Design review of an antibody Fv against an Actinomycetota response regulator

The binder covered a surface of helices, strands and connecting loops on a response regulator transcription factor from Actinomycetota. All structures and binding effects here are a prediction model's plausible estimates, and none was measured.

Target: MATARDDQVEVIRLGRLEVRPREFVAAVDGRALQRTVREFQLLTALARRRDRIVTRQELYTAVWQRPFRSHERSVDVYVKRLRRKLKEALPGSELIHTHYGFGYRLSPSVSQLFHTAATDR

Starting design: VH: QVQLVQSGAEVKKPGSSVKVSCKASGGSFSNALVSWVRQAPGQGLEWMGGIYPKYGMANYAQKFQGRVTITADESSAYMELSSLRSEDTAVYYCATDDFYGEDIGLQYWGQGTLVTVSS VL: DIQMTQSPSTLSASVGDRVTITCRASQNVNDYFAWYQQKPGKAPNLLIYKASTLQTGVPSRFSGSGSGTEFTLTISSLQPDDLATYYCQQLYDKFTFGQGTKVEVK

In silico complex, binder last:
Amino acid sequence: MATARDDQVEVIRLGRLEVRPREFVAAVDGRALQRTVREFQLLTALARRRDRIVTRQELYTAVWQRPFRSHERSVDVYVKRLRRKLKEALPGSELIHTHYGFGYRLSPSVSQLFHTAATDR
Amino acid sequence: QVQLVQSGAEVKKPGSSVKVSCKASGGSFSNALVSWVRQAPGQGLEWMGGIYPKYGMANYAQKFQGRVTITADESSAYMELSSLRSEDTAVYYCATDDFYGEDIGLQYWGQGTLVTVSS
Amino acid sequence: DIQMTQSPSTLSASVGDRVTITCRASQNVNDYFAWYQQKPGKAPNLLIYKASTLQTGVPSRFSGSGSGTEFTLTISSLQPDDLATYYCQQLYDKFTFGQGTKVEVK
Repeated sequence: MATARDDQVEVIRLGRLEVRPREFVAAVDGRALQRTVREFQLLTALARRRDRIVTRQELYTAVWQRPFRSHERSVDVYVKRLRRKLKEALPGSELIHTHYGFGYRLSPSVSQLFHTAATDR
Repeated sequence: QVQLVQSGAEVKKPGSSVKVSCKASGGSFSNALVSWVRQAPGQGLEWMGGIYPKYGMANYAQKFQGRVTITADESSAYMELSSLRSEDTAVYYCATDDFYGEDIGLQYWGQGTLVTVSS
Repeated sequence: DIQMTQSPSTLSASVGDRVTITCRASQNVNDYFAWYQQKPGKAPNLLIYKASTLQTGVPSRFSGSGSGTEFTLTISSLQPDDLATYYCQQLYDKFTFGQGTKVEVK
């Protein structure tokens, strides 16, 4: 039986951002990102589900481990805090993307260079 | 210079279904949200539902849940409304945010498709 | 679904007047909020997104403010070209529109 590599160090890289969930580390260019435990848990949940839309319900359940209610706004609050900290560490990069009516996606900002060059948009 | 081009006007009988299409003239929808919005004569705007074609995720207004189905491929989106009633007579619009999936409202609108439901 | 209530339903003002339209959400929608202008026989045009950001090409006499549950569209000096129906929309969940405000000139 093949040895599962997920018993080793898990490393998730999105450009200059690195997340090591099992080591409780989030870093930009090797420098630890300053964040609370809850902010780290949210970032980890997004990083493990990178490049797809993660609903507010899925994020809330994964991070708060409680049933989601329609008036719940904790995910939005913590995404805003994470965005601010990521913006401070990575000026000009947008890693957390909002999807109206659904939730959020963590992806490298592929459009950073192309967005400024796409004059027809 | 994005244009959204919709299928033509339709006349339908009560109880039937209608499928309206919406095509992006500039290519794919990319990360855009495609919404369907209707407006009955003399009435306001009513959001029916929307889809992120790239991610295959759709959501529907409660009023239309069970009667509307919204689907898409890379460059076209479709809205099908079943069990038509005379109250469904309206102009049906498709509309998108910017094609990069950024935080903006419905920036691009199709020309509208008149659906008339009469016996 | 989140209800959006616009006020007033109809507004009559003179050219040059300051016009204010308000929109109230039944739940917190953050700044996921837009204003549209619609002239008869035409599709709506986006005026303002993220509650306060003016869409490219929209005259600077238009402005938006608010967050959470209360939002305001202001036309600082009404022009004849501004005769239209204005709609608010939340984009937090299931993208509900307000019922509209028809702006007429006296």

Binder residues are marked HC (heavy chain) or LC (light chain) and numbered sequentially along each chain; unmarked residues belong to the target. Initially, the second HC loop covered Ile53, His99, Phe102 and Arg105. Both chains met the loop containing Tyr100 and Gly101, and the LC reached a charged helical patch of Arg56, Arg73 and Asp76.

1. HC aspartate 103 to threonine replaced a residue that lay against target Tyr100 and hydrogen-bonded to it through its own backbone. In its presence, predicted binding appeared enhanced, and the variant became the parent sequence. The threonine had no steady target contact. HC Leu33 gained contact with Phe102 and LC Tyr92 a hydrogen bond to Arg73, while LC Tyr32 lost its bond to Tyr104, so the benefit may have been indirect.

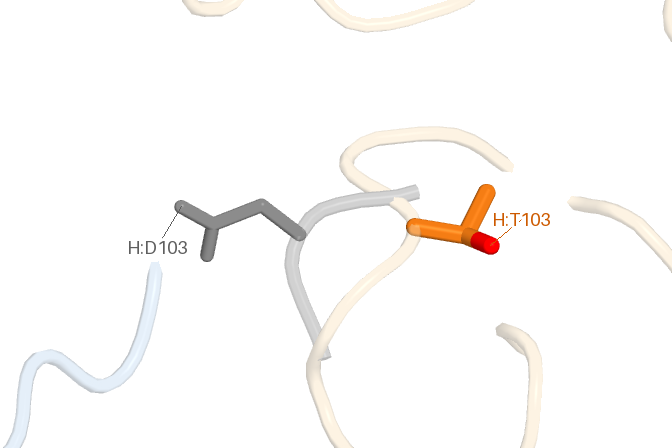
HC aspartate 103 to threonine, with the old binder overlaid on the new pose, the old side chain gray and the new orange; target residues, otherwise blue, are too distant to appear. Each close-up shows one of several predicted models, with close polar atoms joined by dashes; a bond that most other predictions lack is treated as absent in the text.

2. HC tyrosine 100 to asparagine altered a residue with no steady target contact in the parent sequence. Following this mutation, the binder was expected to bind about as tightly, and the change was not kept. Asparagine was equally disengaged, which probably explained the tolerance, although LC Lys94 gained a backbone hydrogen bond with Gly101.

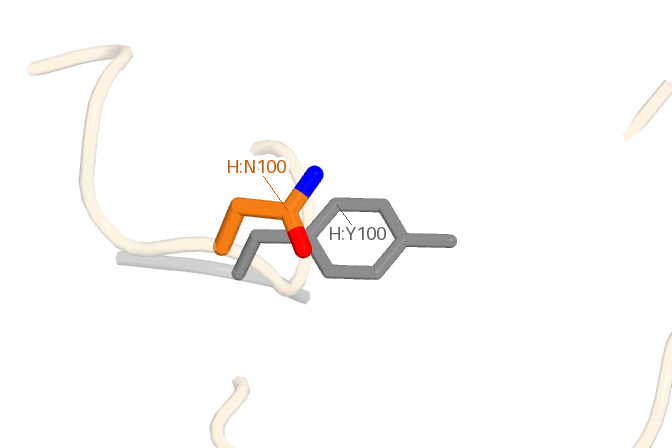
HC tyrosine 100 to asparagine, with no target residue near enough to show.

3. HC tyrosine 55 to phenylalanine removed the hydroxyl from a residue that touched Ile53, His99 and Arg105 and hydrogen-bonded to that arginine. Introduced into the parent sequence, it produced a loss in modelled binding and was dropped. The ring kept its packing, pointing to the missing hydrogen bond as the cause.

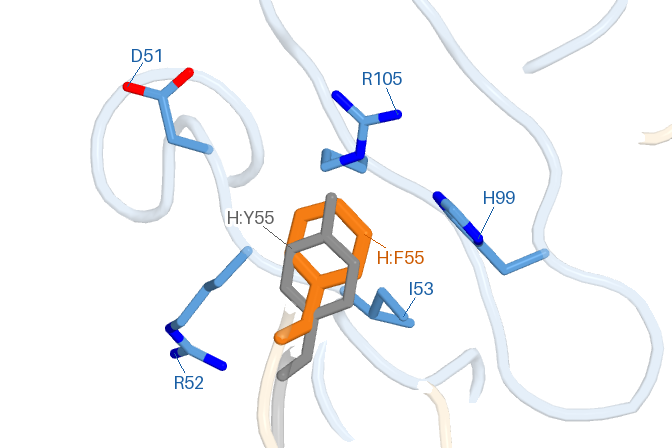
HC tyrosine 55 to phenylalanine, beside target Ile53, His99 and Arg105.

4. LC tyrosine 92 to phenylalanine changed a residue that packed against and hydrogen-bonded to Arg56, Arg73 and Asp76. With this mutation, predicted binding appeared greatly diminished, and the parent sequence stood. Phenylalanine still touched both arginines and kept a backbone bond with Gly101, but lost Asp76 and every hydrogen bond to the charged patch. The hydroxyl probably anchored the ring there.

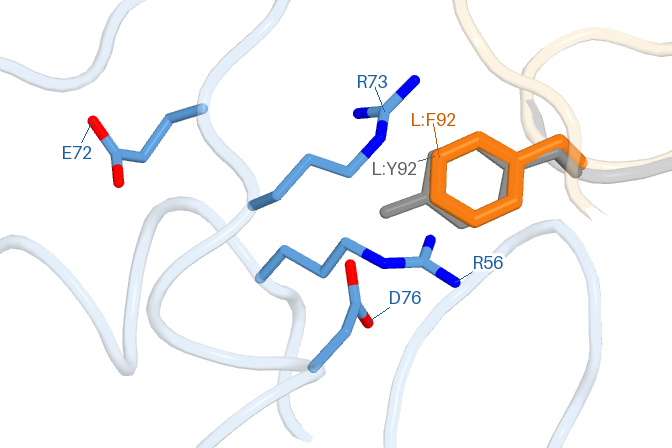
LC tyrosine 92 to phenylalanine, beside target Arg56, Arg73 and Asp76.

5. HC asparagine 59 to proline replaced a residue resting on Phe102. The resulting variant was expected to bind far less tightly and was set aside. Proline still touched Phe102 and LC Lys94 gained a backbone bond with Gly101, but HC Tyr52 lost its hydrogen bond to the target Tyr100 backbone. Proline's rigid ring may have distorted the second HC loop.

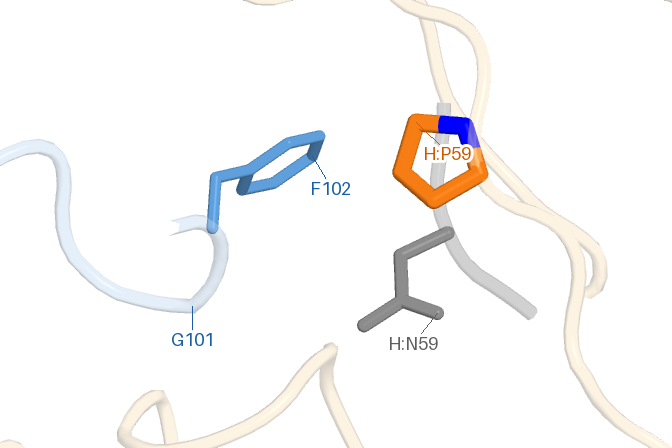
HC asparagine 59 to proline, near target Gly101 and Phe102.

6. HC asparagine 59 to tryptophan put a large aromatic group at the same Phe102 contact. It produced a large loss in computed binding and was discarded. Tryptophan reached Ile53 as well as Phe102, and LC Lys94 again bonded to Gly101, but HC Met57 lost Phe102 and LC Tyr92 lost a hydrogen bond to Arg56. The bulk seemed to displace useful contacts.

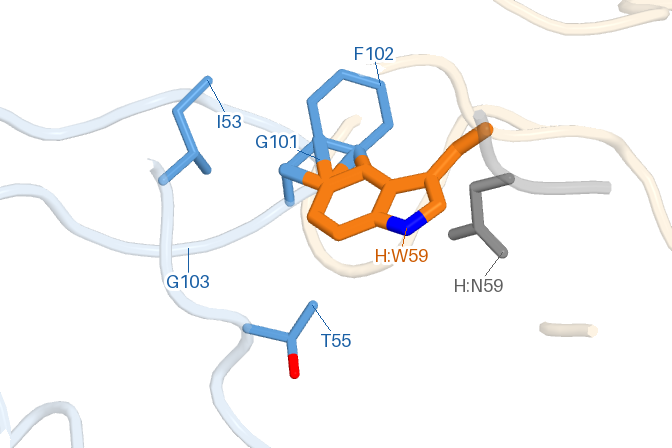
HC asparagine 59 to tryptophan, near target Ile53, Thr55 and Phe102.

7. LC tyrosine 92 to glutamate put an acid where the ring had engaged Arg56, Arg73 and Asp76. In its presence, modelled binding appeared diminished, and it was not retained. Glutamate formed salt bridges with both arginines but sat close to the negative Asp76. That repulsion and the loss of the tyrosine's contacts probably outweighed the attraction.

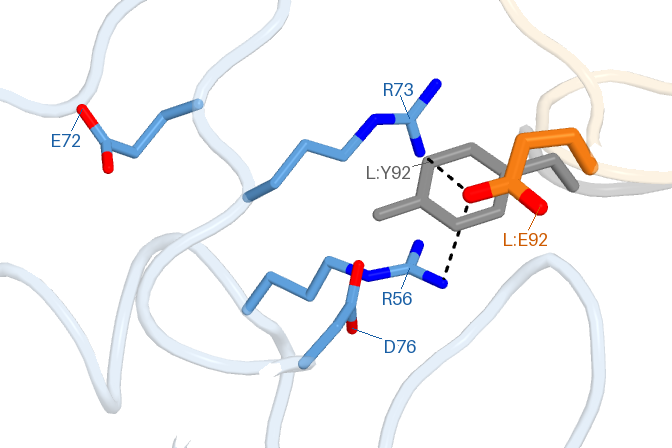
LC tyrosine 92 to glutamate, beside target Arg56, Arg73 and Asp76.

8. HC isoleucine 104 to glycine removed a side chain lying against target Tyr100. Following this mutation, the binder was predicted to bind more tightly, and it became the parent sequence. Glycine only grazed that tyrosine, while LC Tyr32 regained contact with Thr98 and its hydrogen bond to Tyr104. HC Leu33 lost Phe102, and LC Tyr92 its bond to Arg73. Removing bulk may have let the LC settle against the target strands.

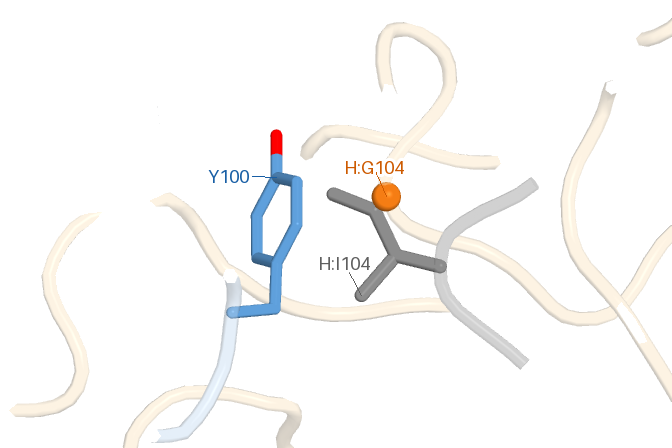
HC isoleucine 104 to glycine, next to target Tyr100.

9. HC tyrosine 55 to isoleucine came with HC glutamate 102 to aspartate. The tyrosine had engaged Ile53, His99 and Arg105, whereas the glutamate had just brushed target Tyr100 and Gln112. Together they produced a large loss in predicted binding, and neither was kept. Isoleucine retained only Ile53, and aspartate skimmed target His97, Thr98 and Tyr100. The binder shifted, with HC Tyr100 reaching Leu113 and LC Tyr32 leaving Thr98. Losing the Arg105 bond probably contributed, as in variant 3, but the mutations were not separated.

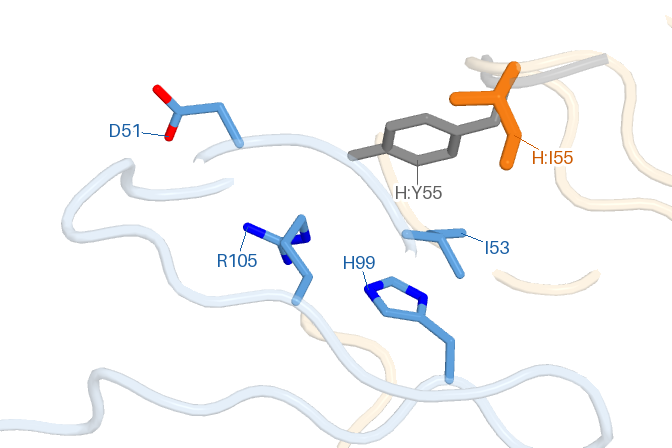
HC tyrosine 55 to isoleucine, beside target Ile53, His99 and Arg105.

10. HC glycine 104 to phenylalanine added a ring where contact with target Tyr100 had been faint. With it, computed binding appeared diminished, so glycine stayed. The ring packed against that tyrosine and the contacts lost in variant 8 returned, but LC Leu91 lost target Tyr100 and LC Tyr32 lost Thr98 and Tyr104. Like isoleucine, phenylalanine seemed to compete with the LC for room.

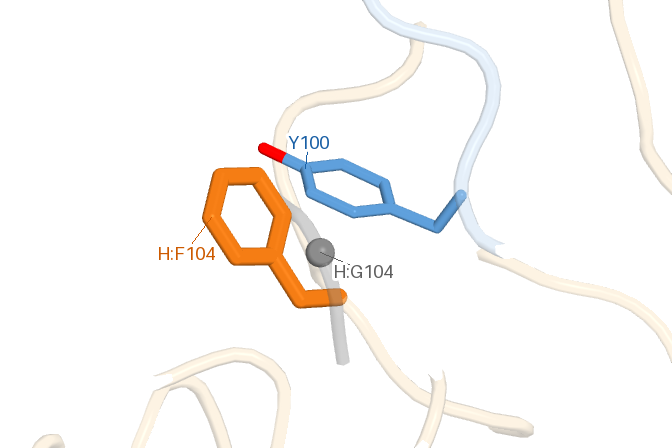
HC glycine 104 to phenylalanine, next to target Tyr100.

11. LC tyrosine 92 to lysine placed a positive charge where the ring met Arg56, Arg73 and Asp76. This variant was expected to bind much less tightly and was dropped. Lysine formed a salt bridge with Asp76 and kept the Gly101 backbone bond, but left both arginines, while LC Gln27 and LC Asn28 lost their hydrogen bonds to Arg73. Repulsion from the arginines was a likely cause.

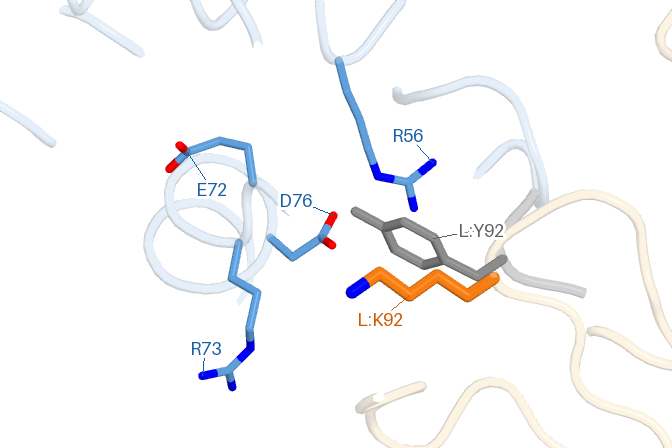
LC tyrosine 92 to lysine, beside target Arg56, Arg73 and Asp76.

12. HC tyrosine 52 to phenylalanine altered a residue nestled against Ile53, His99 and Phe102 and hydrogen-bonded to the target Tyr100 backbone. Introduced into the parent sequence, it produced a large loss in modelled binding and was not kept. The ring's packing survived, but that bond disappeared, as did the LC Tyr32 contact with Thr98 and the LC Tyr92 backbone bond with Gly101. The hydroxyl probably helped align the target loop with both chains.

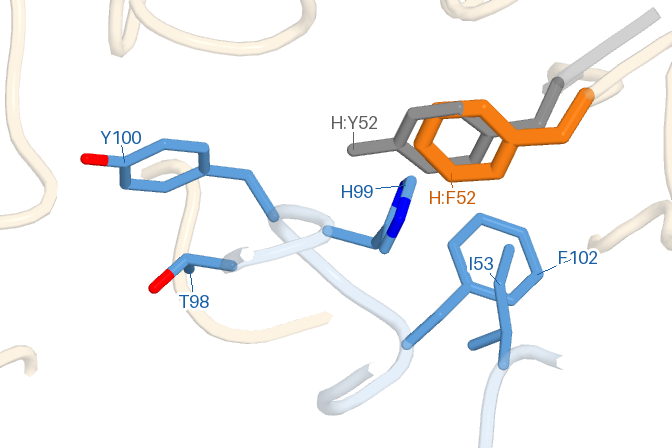
HC tyrosine 52 to phenylalanine, among target Ile53, His99, Tyr100 and Phe102.

13. LC tyrosine 32 to phenylalanine came with LC leucine 91 to asparagine. Both old residues touched target Tyr100, and LC Tyr32 also met Thr98 and hydrogen-bonded to Tyr104. In the presence of both mutations, predicted binding appeared enhanced, and the variant became the parent sequence. Both positions kept their packing, although the Tyr104 bond was lost. Gly101 now formed backbone bonds with LC Asn91 and LC Lys94 instead of LC Tyr92, and HC Leu33 regained Phe102. The new backbone pairing may have helped, but neither mutation could be credited alone.

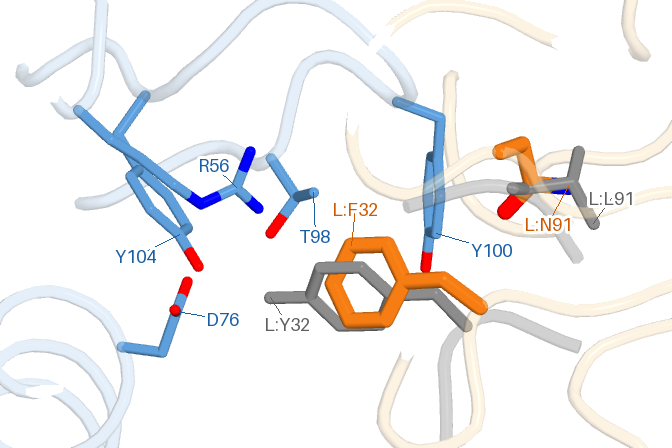
LC tyrosine 32 to phenylalanine and LC leucine 91 to asparagine, near target Thr98, Tyr100 and Tyr104.

14. HC leucine 33 to phenylalanine enlarged a side chain touching Phe102. Following this mutation, the binder was expected to bind less tightly, and leucine stayed. The new ring still met Phe102, but LC Phe95 lost contact with Gly101, suggesting crowding around the target loop.

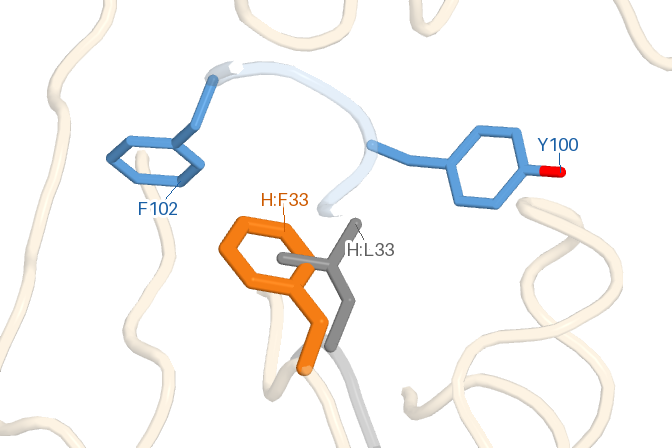
HC leucine 33 to phenylalanine, near target Tyr100 and Phe102.

15. LC asparagine 28 to serine changed a residue whose backbone hydrogen-bonded to Arg73. It produced essentially no net change in computed binding and was not carried forward. Serine kept the bond, presumably because it did not involve the side chain.

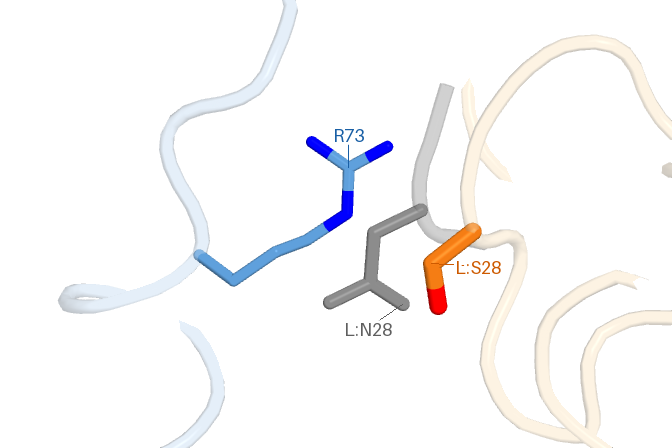
LC asparagine 28 to serine, next to target Arg73.

16. HC threonine 103 to aspartate and LC phenylalanine 32 to tyrosine restored two starting residues. The threonine had grazed target Tyr100, and the phenylalanine had rested on it and Thr98. With both reversions, predicted binding appeared diminished, and the parent sequence stood. The contacts were unchanged and offered no explanation, nor could the loss be assigned to either mutation.

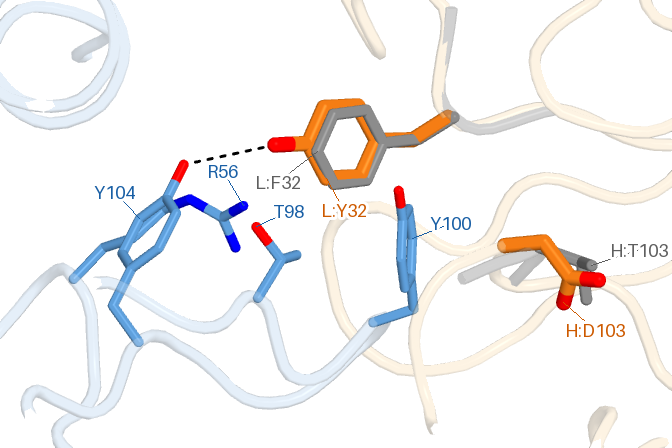
LC phenylalanine 32 to tyrosine and HC threonine 103 to aspartate, with target Thr98, Tyr100 and Tyr104.

The best design was variant 13, carrying HC Thr103, HC Gly104, LC Phe32 and LC Asn91. Its interface was modelled with confidence, and its predicted binding was far better than that of the starting design.

Final design: VH: QVQLVQSGAEVKKPGSSVKVSCKASGGSFSNALVSWVRQAPGQGLEWMGGIYPKYGMANYAQKFQGRVTITADESSAYMELSSLRSEDTAVYYCATDDFYGETGGLQYWGQGTLVTVSS VL: DIQMTQSPSTLSASVGDRVTITCRASQNVNDFFAWYQQKPGKAPNLLIYKASTLQTGVPSRFSGSGSGTEFTLTISSLQPDDLATYYCQQNYDKFTFGQGTKVEVK

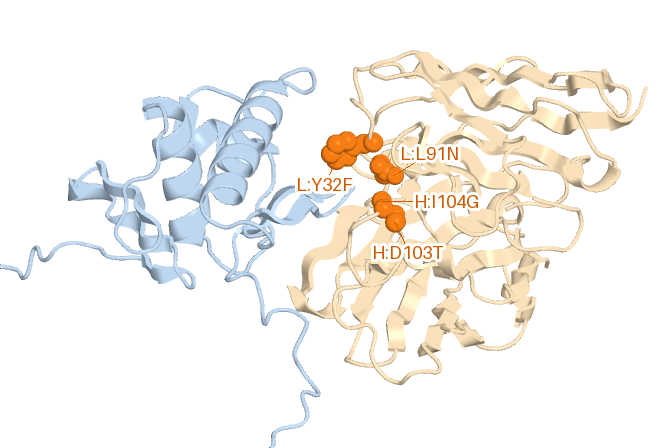
The final complex, with the target pale blue, the binder pale orange and side chains that differ from the start as orange spheres.

The predictions favored an interface carried by tyrosines that both packed and hydrogen-bonded: HC Tyr52 at the target Tyr100 backbone, HC Tyr55 at Arg105, and LC Tyr92 across Arg56, Arg73 and Asp76. Around target Tyr100 and Gly101, they favored glycine at HC 104, threonine over aspartate at HC 103, and LC Phe32 together with LC Asn91. Beside Phe102, they preferred the moderately sized HC Leu33 and HC Asn59, while HC 100 and LC 28 each tolerated a smaller polar residue. They weighed against removing the anchoring hydroxyls, placing either charge at LC 92, putting proline at HC 59, or adding aromatic bulk at HC 33, HC 59 or HC 104.